Mutating a nanobody against a Micromonospora acetyltransferase

The starting design was a 114-residue nanobody that sat against helices and loops near the C-terminal end of its target, a predicted GNAT-superfamily acetyltransferase from Micromonospora. All structures and binding outcomes here were computed, not measured. Numbering runs sequentially along each chain, with no antibody scheme.

Target sequence: MSSEEQALVAEELIDSVERGRFELYRDGELVGWLYYTHLKPNRYALRHTEVESSHQHQGVAGAMVRRVFDEIRAREGTITAICPFVVEFLSRTTTYADLIDARHPGYSDRAAAESAQAKTGG

Starting nanobody: QVQLVESGGGLVQAGGSLRLSCAASGSISNILIMGWYRQAPGKQRELVAAITINGRTDYADSVKGRFTLSRDNAKNTVYLQMNSLKPEDTAVYYCNVFGNGNYWGQGTQVTVSS

The two are predicted to dock like this:
């Protein structure tokens, strides 16, 4: 990503409490969202990640997850990794390991997370 | 690919102490959380104590101030020092390792007599 592109792209994360999701905007356009529920105050079960169809393959999901993690860290909260994308993200780095809720960590393996969602759907 | 070796359980009088240890070996990349759960007869398995690779600890309310969890990252070993033991601490204690898989030990019996 060029320095000029970085300077021109206004990226904003909004916590849509009424929808139960974090929303990522780029230049005022909604490009992705991540649904959550609270297990308790300040405990975020991160359930499902979506990217707007015209913005696929542009790194939206990864950028959003990083911003969501930074926001939850700033709130001194914890996460429960349910969403397969979040599970995979956490499997590749220890940077955010302190955010994982020790009582309810969620899944440690993307395939298990995907299988659990398929069972619920089936 | 991860093997857990638990030790340190046994029978102890109320007010006594025990030290549990759990060593993880095998393909050990990205061990994010190590800790202990316990299960008493007829009850659900519950968290006792856990520690993240970054050193953040979490304790069950019932054991705070009495149990201390520590971690030796060089040895991939976690230790649970259990002091001021009570009969309600009687349970099978399971080592748990989370990260790139979720692994459980076979359990070690802790029995606290009154």
């Amino acid at each position: 990503m060029s320095s000029e592109e970085q300077a021109l792209v206004a990226e904003e994360l909004i916590d849509s409490v009424e929808r139960g999701r974090f929303e990522l905007y780029r230049d005022g356009e909604l490009v992705g969202w991540l649904y959550y529920t609270h297990l308790k105050p300040n405990r975020y079960a991160l359930r499902h990640t979506e990217v707007e169809s015209s913005h696929q393959h542009q790194g939206v999901a990864g950028a959003m997850v990083r911003r969501v993690f930074d926001e939850i860290r700033a709130r001194e909260g914890t996460i429960t990794a349910i969403c397969p994308f979040v599970v995979e993200f956490l499997s590749r780095t220890t940077t955010y390991a302190d955010l994982i809720d020790a009582r309810h960590p969620g899944y440690s393996d993307r395939a298990a997370a995907e299988s659990a969602q398929a069972k619920t759907g089936g | 690919q991860v093997q857990l070796v638990e030790s340190g359980g046994g029978l102890v009088q109320a007010g006594g102490s025990l030290r549990l240890s759990c060593a993880a070996s095998g393909s050990i990349s990205n061990i994010l959380i190590m800790g202990w759960y316990r299960q008493a007869p007829g009850k659900q398995r519950e968290l006792v104590a856990a520690i993240t690779i970054n050193g953040r600890t979490d304790y069950a309310d019932s054991v705070k101030g009495r149990f201390t969890l520590s971690r030796d990252n060089a040895k991939n070993t976690v230790y649970l020092q259990m002091n001021s033991l009570k009969p309600e601490d009687t349970a099978v204690y399971y080592c748990n390792v989370f990260g790139n898989g979720n692994y459980w030990g076979q359990g070690t019996q802790v029995t606290v007599s009154s």

In the binder's CDR1, Asn30 hydrogen-bonded to the backbone of target Ser91, while Leu32 and Ile33 lay against target Ile100. CDR2 faced target Thr94, Asp98 and Asp101, and CDR3 covered the target loop from Pro105 to Ser108. From the framework, Tyr37 bonded to the backbone of target Ala102 and Leu47 rested on target Arg103. Each trial mutated the best design so far, the incumbent, and was compared with it.

Trial 1. Isoleucine 53 went to aspartate and aspartate 58 to serine, both in CDR2. Ile53 had rested on target Thr94, and Asp58 had sat near the like-charged target Asp101. Modelled with the target, the variant was seemingly a far weaker binder and was dropped. It had no reliable pose. A new negative charge near target Asp98 may have been unwelcome, or Asp58 may have been needed; the pair could not be separated.

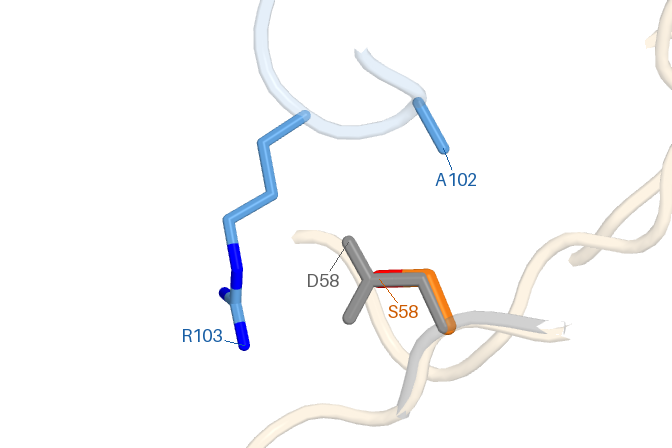
Aspartate 58 to serine, overlaid on the earlier pose near target Ala102 and Arg103, with the old side chain gray, the new one orange and target residues blue. In every panel, a dashed line is a polar contact in that particular model; some don't hold up in repeat predictions, and the text doesn't count them.

Trial 2. Arginine 56 went to threonine in CDR2 and glycine 99 to asparagine in CDR3. Arg56 had only grazed target Asp98, and Gly99 target Ser108. Of the two designs, the incumbent was by far the better predicted binder. The variant could not be placed with confidence. Losing a positive charge beside an acidic patch was one plausible cause, though neither mutation was isolated.

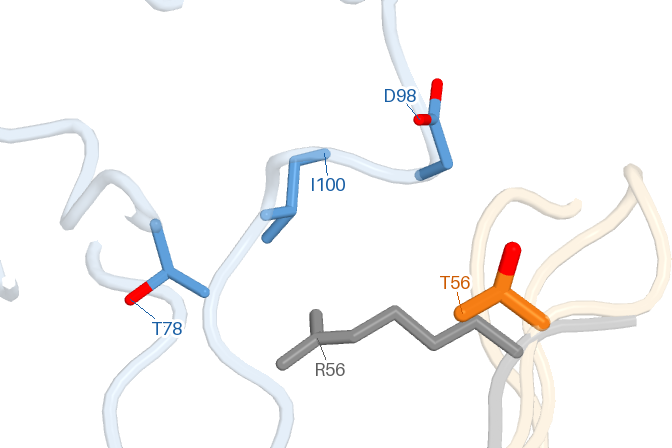
Arginine 56 to threonine, with target Thr78, Asp98 and Ile100.

Trial 3. Asparagine 54 went to alanine, in CDR2. Asn54 had hydrogen-bonded to target Asp98. The change seemed to hurt predicted binding badly and was discarded. No dependable pose emerged. Alanine's methyl group cannot form hydrogen bonds, which suggested that the amide had anchored this loop.

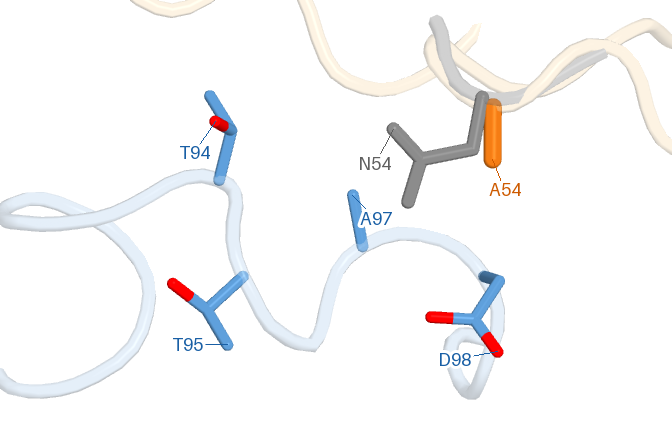
Asparagine 54 to alanine, overlaid on the earlier pose beside target Thr94, Thr95, Ala97 and Asp98.

Trial 4. Tyrosine 59 went to isoleucine in CDR2 and asparagine 102 to serine in CDR3. Tyr59 had brushed target Arg103, and Asn102 had bonded through its backbone to target Ser108. The pair was expected to leave the complex about as strong as before, so the incumbent stayed. Both contacts persisted, probably because neither depended much on the side chain.

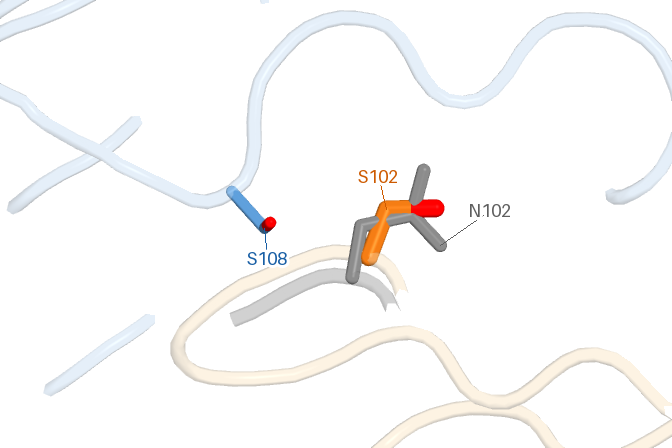
Asparagine 102 to serine, with target Ser108.

Trial 5. Isoleucine 53 went to serine. Ile53 had leaned on target Thr94. In the modelled complex the variant appeared to be a stronger binder, and it became the incumbent. Ser53 still met Thr94. Binder Asn30 gained a hydrogen bond to the backbone of target Leu90 and packing on Ser91, and binder Asn54 gained a bond to the backbone of target Asp98. A small, uncharged side chain may have let its neighbours settle closer.

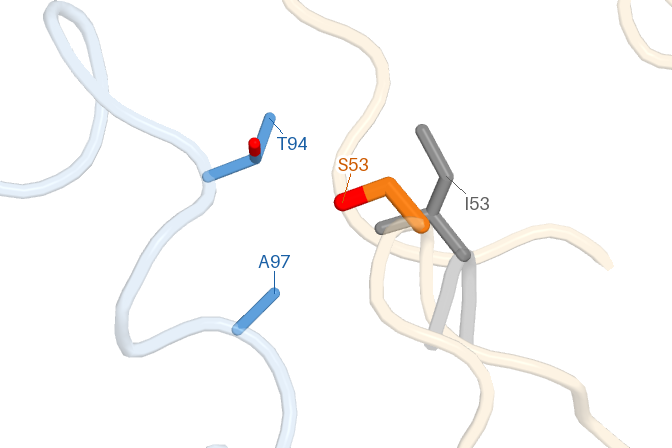
Isoleucine 53 to serine, with target Thr94 and Ala97.

Trial 6. Tyrosine 59 went to tryptophan. Tyr59 had been in marginal contact with target Arg103. Between incumbent and variant, the better predicted binder was the variant, and Trp59 was carried forward. It too lay at the fringe of Arg103, so the contacts did not explain the gain.

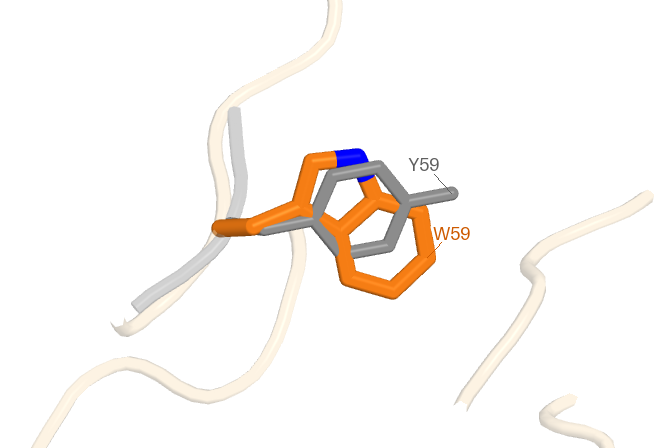
Tyrosine 59 to tryptophan, with no target residue near enough to draw.

Trial 7. Leucine 32 went to arginine and isoleucine 33 to leucine, both in CDR1. Leu32 had lain against target Leu90, Thr94, Ala97 and Ile100, and Ile33 against target Ile100 and Ala102. The change seemed to help predicted binding, and both mutations were kept. Arg32 packed against target Leu90, Ser91, Ala97 and Ile100 and bonded to the Ser108 backbone, while Leu33 retained Ala102. Binder Arg56 gained a bond to the target Ile100 backbone and Asp58 settled on target Ala102, though the bonds from binder Asn30 to Leu90 and Gly101 to Ser108 disappeared. Arginine's long stem could cover a greasy patch while its tip reached a backbone oxygen, but the credit belonged to the pair.

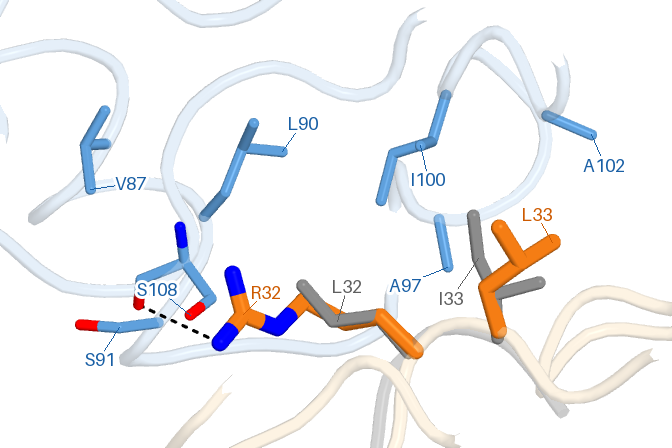
Leucine 32 to arginine and isoleucine 33 to leucine, with target Leu90, Ser91, Ala97, Ile100, Ala102 and Ser108.

Trial 8. Glycine 101 went to tyrosine, in CDR3. Gly101 had just reached target Ser108. This mutation was expected to weaken the complex greatly and was set aside. Tyr101 only skimmed target Ser108 and Asp109, and binder Arg56 lost its bond to the target Ile100 backbone. The ring may have strained the loop in this sequence context, but the contacts gave little explanation.

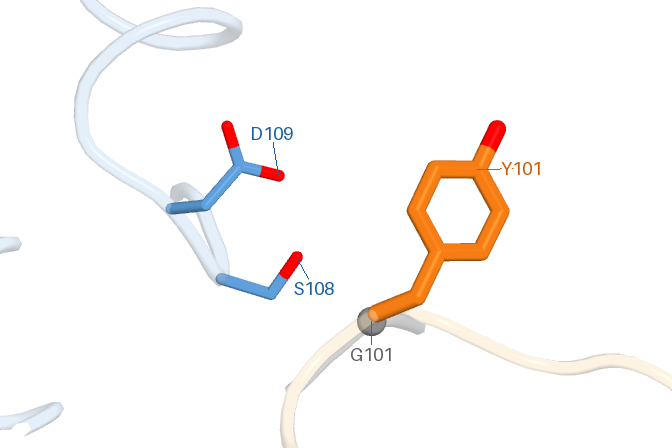
Glycine 101 to tyrosine, with target Ser108 and Asp109.

Trial 9. Phenylalanine 98 went to histidine, in CDR3. Phe98 had covered target Pro105, Gly106, Tyr107 and Ser108. The variant, modelled on the target, looked a much weaker binder and was not kept. His98 held only Pro105 and Ser108. Binder Arg32 came off target Ser91, although Gly101 regained its backbone bond to Ser108. The smaller, more polar ring probably covered this loop too poorly.

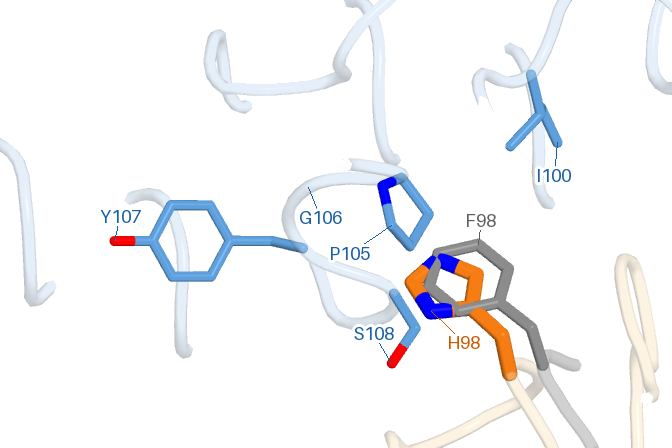
Phenylalanine 98 to histidine, with target Ile100 and Pro105 through Ser108.

Trial 10. Threonine 52 went to asparagine, in CDR2. Thr52 had fitted against target Ala97 and Asp98. Of the two, the incumbent was predicted to bind far better. Asn52 kept only Asp98. Binder Asn54 lost its packing on Ala97 and its bond to the target Thr94 backbone, and Arg32 left target Ser91, while Leu33 picked up target Ile100. Threonine's compact, branched shape likely seated CDR2 in a way the longer amide could not.

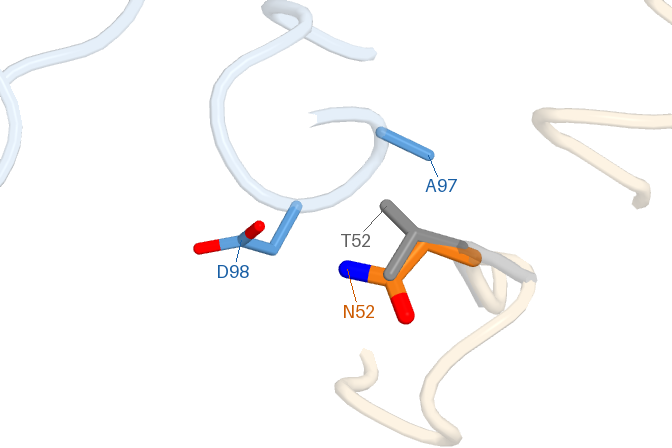
Threonine 52 to asparagine, with target Ala97 and Asp98.

Trial 11. Aspartate 58 and asparagine 102 each went to threonine. Asp58 had rested on target Ala102, and the backbone of Asn102 had bonded to target Ser108. The change seemed to hurt in the prediction, and the incumbent stood. Both contacts survived, and Thr102 added a side-chain bond to Ser108. However, binder Leu47 lost target Ala102 and Arg56 lost the target Ile100 backbone. Asp58 may have helped position those neighbours, though either mutation could have been responsible.

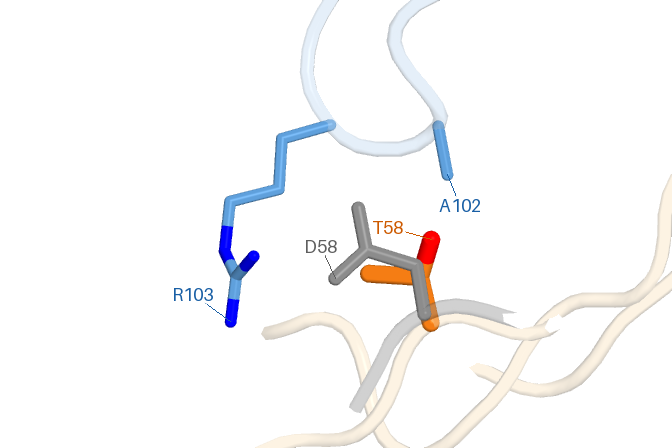
Aspartate 58 to threonine, with target Ala102 and Arg103.

Trial 12. Glycine 99 went to alanine and glycine 101 to tyrosine. Both glycines had lightly touched target Ser108. Together the mutations were expected to leave the strength of the complex essentially unchanged, and neither was adopted. Ala99 grazed Ser108, and Tyr101 grazed Ser108 and Asp109. Since Tyr101 alone had fared so poorly, Ala99 apparently offset it, perhaps by altering the loop's preferred shape; the contacts did not show how.

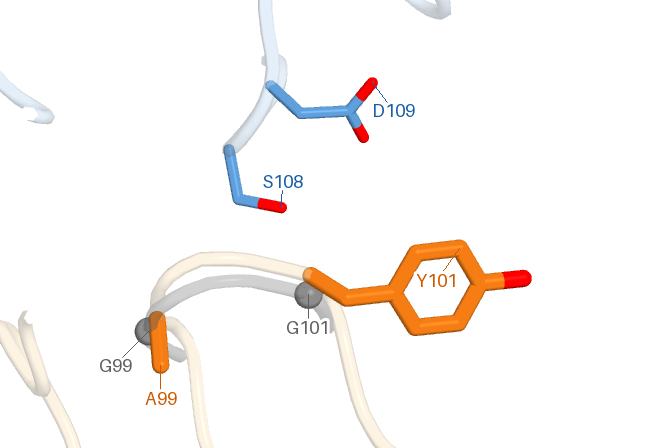
Glycine 99 to alanine and glycine 101 to tyrosine, with target Ser108 and Asp109.

Trial 13. Glycine 99 went to alanine, this time alone. Gly99 had sat at the edge of target Ser108. In complex with the target, the modelled variant was seemingly no different as a binder, and glycine stayed. Ala99 made the same faint contact, so the methyl group appeared to be tolerated without adding anything itself.

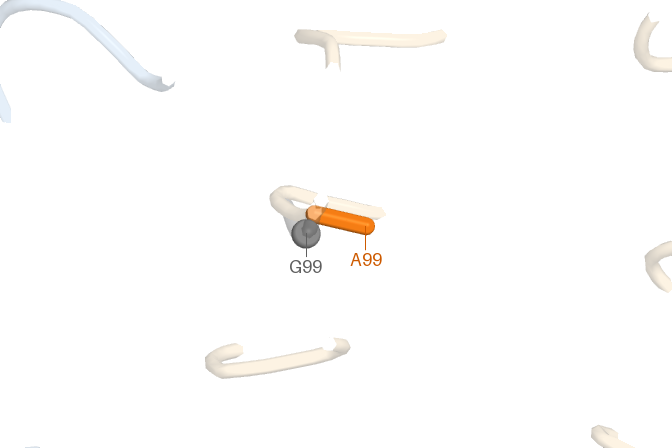
Glycine 99 to alanine, with no target residue within drawing range.

Trial 14. Aspartate 58 went to lysine. Asp58 had lain against target Ala102. Of incumbent and variant, the better predicted binder was the incumbent, by a wide margin. The variant found no trustworthy pose. A positive charge might have been thought to suit target Asp101, but target Arg103 and binder Arg56 were also nearby. Every variant lacking Asp58 had fared worse, suggesting that a short acidic side chain suited this spot.

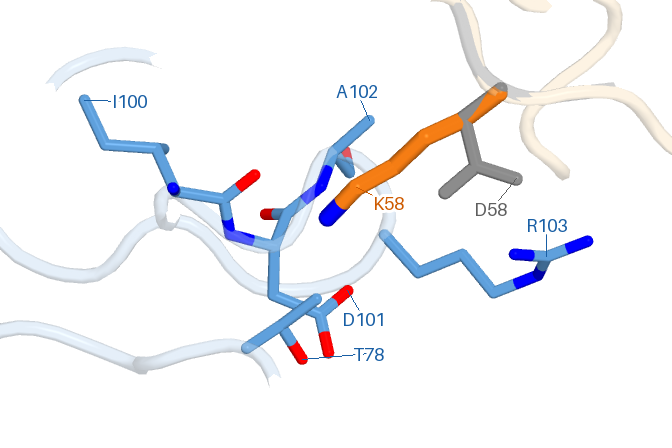
Aspartate 58 to lysine, overlaid on the earlier pose near target Ile100, Asp101, Ala102 and Arg103.

Trial 15. Threonine 52 went to asparagine and glycine 101 to tyrosine. Thr52 had contacted target Ala97 and Asp98, and Gly101 had brushed target Ser108. The combination seemed to hurt computed binding severely and was dropped. Asn52 traded its packing for a bond to the Asp98 backbone, and Tyr101 stayed peripheral. Binder Asn30 and Arg32 bonded to the target Leu90 backbone but let go of Ser91, and Arg32 also lost Ser108. The new bonds apparently did not make up for the altered seating.

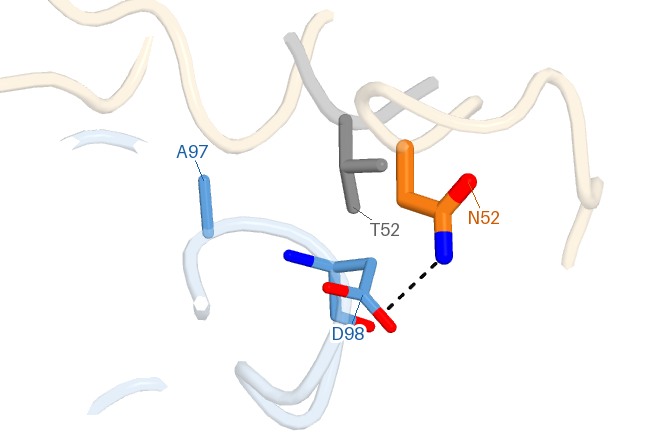
Threonine 52 to asparagine, beside target Ala97 and Asp98.

Trial 16. Glycine 101 went to tyrosine and asparagine 102 to threonine. Gly101 had skirted target Ser108, to which the Asn102 backbone had bonded. The pair was expected to weaken the complex sharply and was not retained. Tyr101 made little contact, Thr102 bonded to Ser108 through both backbone and side chain, and binder Phe98 gained target Ile100. But binder Arg32 lost target Ser91, and Asn54 lost target Ala97 and the Thr94 backbone. Unlike Ala99, Thr102 evidently did not offset the tyrosine.

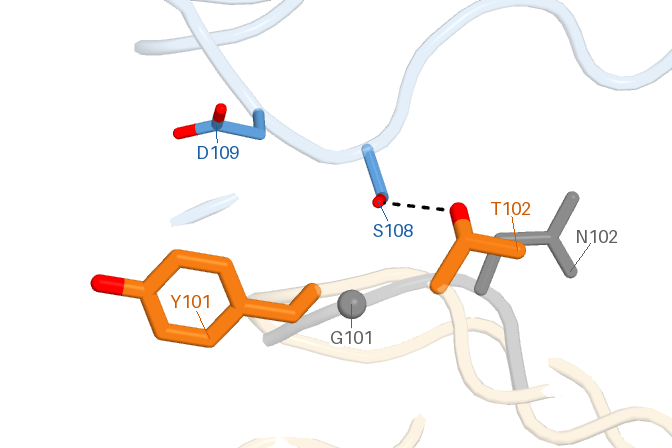
Glycine 101 to tyrosine and asparagine 102 to threonine, with target Ser108 and Asp109.

Trial 17. Phenylalanine 98 went to tryptophan. Phe98 had spanned target Pro105 through Ser108. Modelled with the target, the variant seemed about as good a binder, and the incumbent remained. Trp98 covered the same loop, reached target Ile100 and bonded to the Gly106 backbone. Binder Arg32 gained a bond to the target Leu90 backbone but lost Ile100, Leu33 met target Pro105, and the Gly99 backbone bonded to target Ser108. A large aromatic ring seemed sufficient here, and the extra contacts brought no predicted advantage.

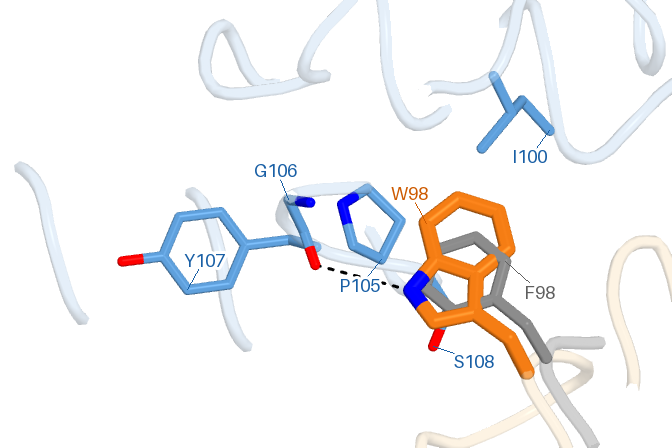
Phenylalanine 98 to tryptophan, with target Ile100 and Pro105 through Ser108.

Trial 18. Threonine 52 went to asparagine and asparagine 102 to threonine. Thr52 had sat against target Ala97 and Asp98, and Asn102 had held target Ser108 by a backbone bond. Of the two designs, the incumbent was predicted to be much the better binder. Asn52 packed and bonded at Asp98 but missed Ala97, and Thr102 lost the Ser108 bond. Binder Leu33 and Phe98 gained target Ile100 as Arg32 lost both it and Ser91, and Asn54 lost the target Thr94 backbone. Every Asn52 variant had given up Ala97, which suggested that this packing mattered.

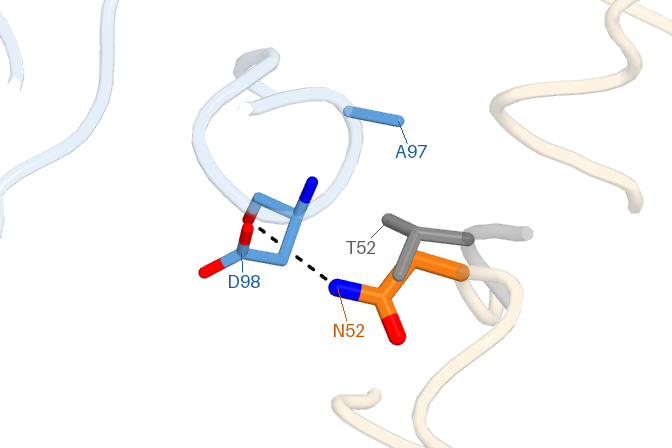
Threonine 52 to asparagine, shown against target Ala97 and Asp98.

Trial 19. Arginine 56 went to valine. Arg56 had packed against target Asp98 and bonded to the backbones of target Asp98 and Ile100. The change seemed to hurt predicted binding greatly and was discarded. Val56 kept the packing but neither bond. Like threonine, valine lacked the reach and positive charge that this acidic stretch probably favored.

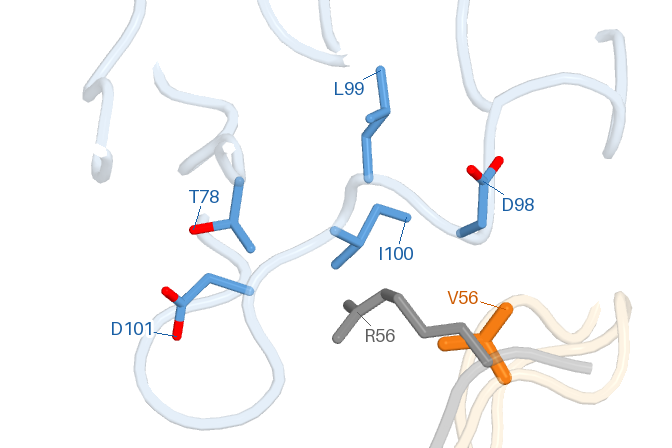
Arginine 56 to valine, with target Thr78 and Asp98 through Asp101.

The best design overall came from trial 7 and carried Arg32, Leu33, Ser53 and Trp59. It was predicted to bind far better than the start, with moderate confidence in the modelled interface.

Final nanobody: QVQLVESGGGLVQAGGSLRLSCAASGSISNIRLMGWYRQAPGKQRELVAAITSNGRTDWADSVKGRFTLSRDNAKNTVYLQMNSLKPEDTAVYYCNVFGNGNYWGQGTQVTVSS

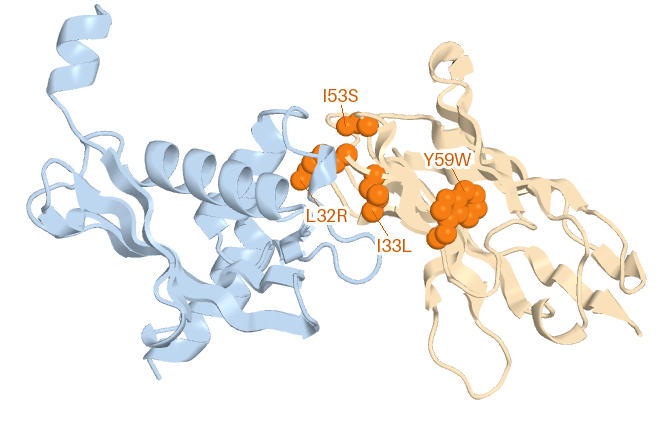
The whole final complex, with the target pale blue, the binder pale orange and side chains that differ from the start as orange spheres.

The predictions favored a binder that held the target from Leu90 to Ser108, with many of its hydrogen bonds going to the target's backbone. Around target Ala97, Asp98 and Ile100, they favored a CDR2 with compact Thr52, small neutral Ser53, the amide of Asn54 and long, positive Arg56. Near target Ala102 they favored Asp58, followed by Trp59, whose benefit remained unexplained. In CDR1, Arg32 paired with Leu33 suited the patch around target Leu90, Ile100 and Ala102, with Arg32 also reaching Ser108. The target's Pro105 loop called for a large aromatic at binder position 98, either phenylalanine or tryptophan. Binder Asn30, Tyr37 and Leu47 also contacted the target but were never varied.

The predictions disfavored asparagine at binder position 52, alanine at 54, short side chains at 56, lysine at 58, histidine at 98, and tyrosine at 101 unless Ala99 accompanied it. They gave little reward for extra hydrogen bonds in CDR3, and favored keeping CDR1 and CDR2 seated on the target.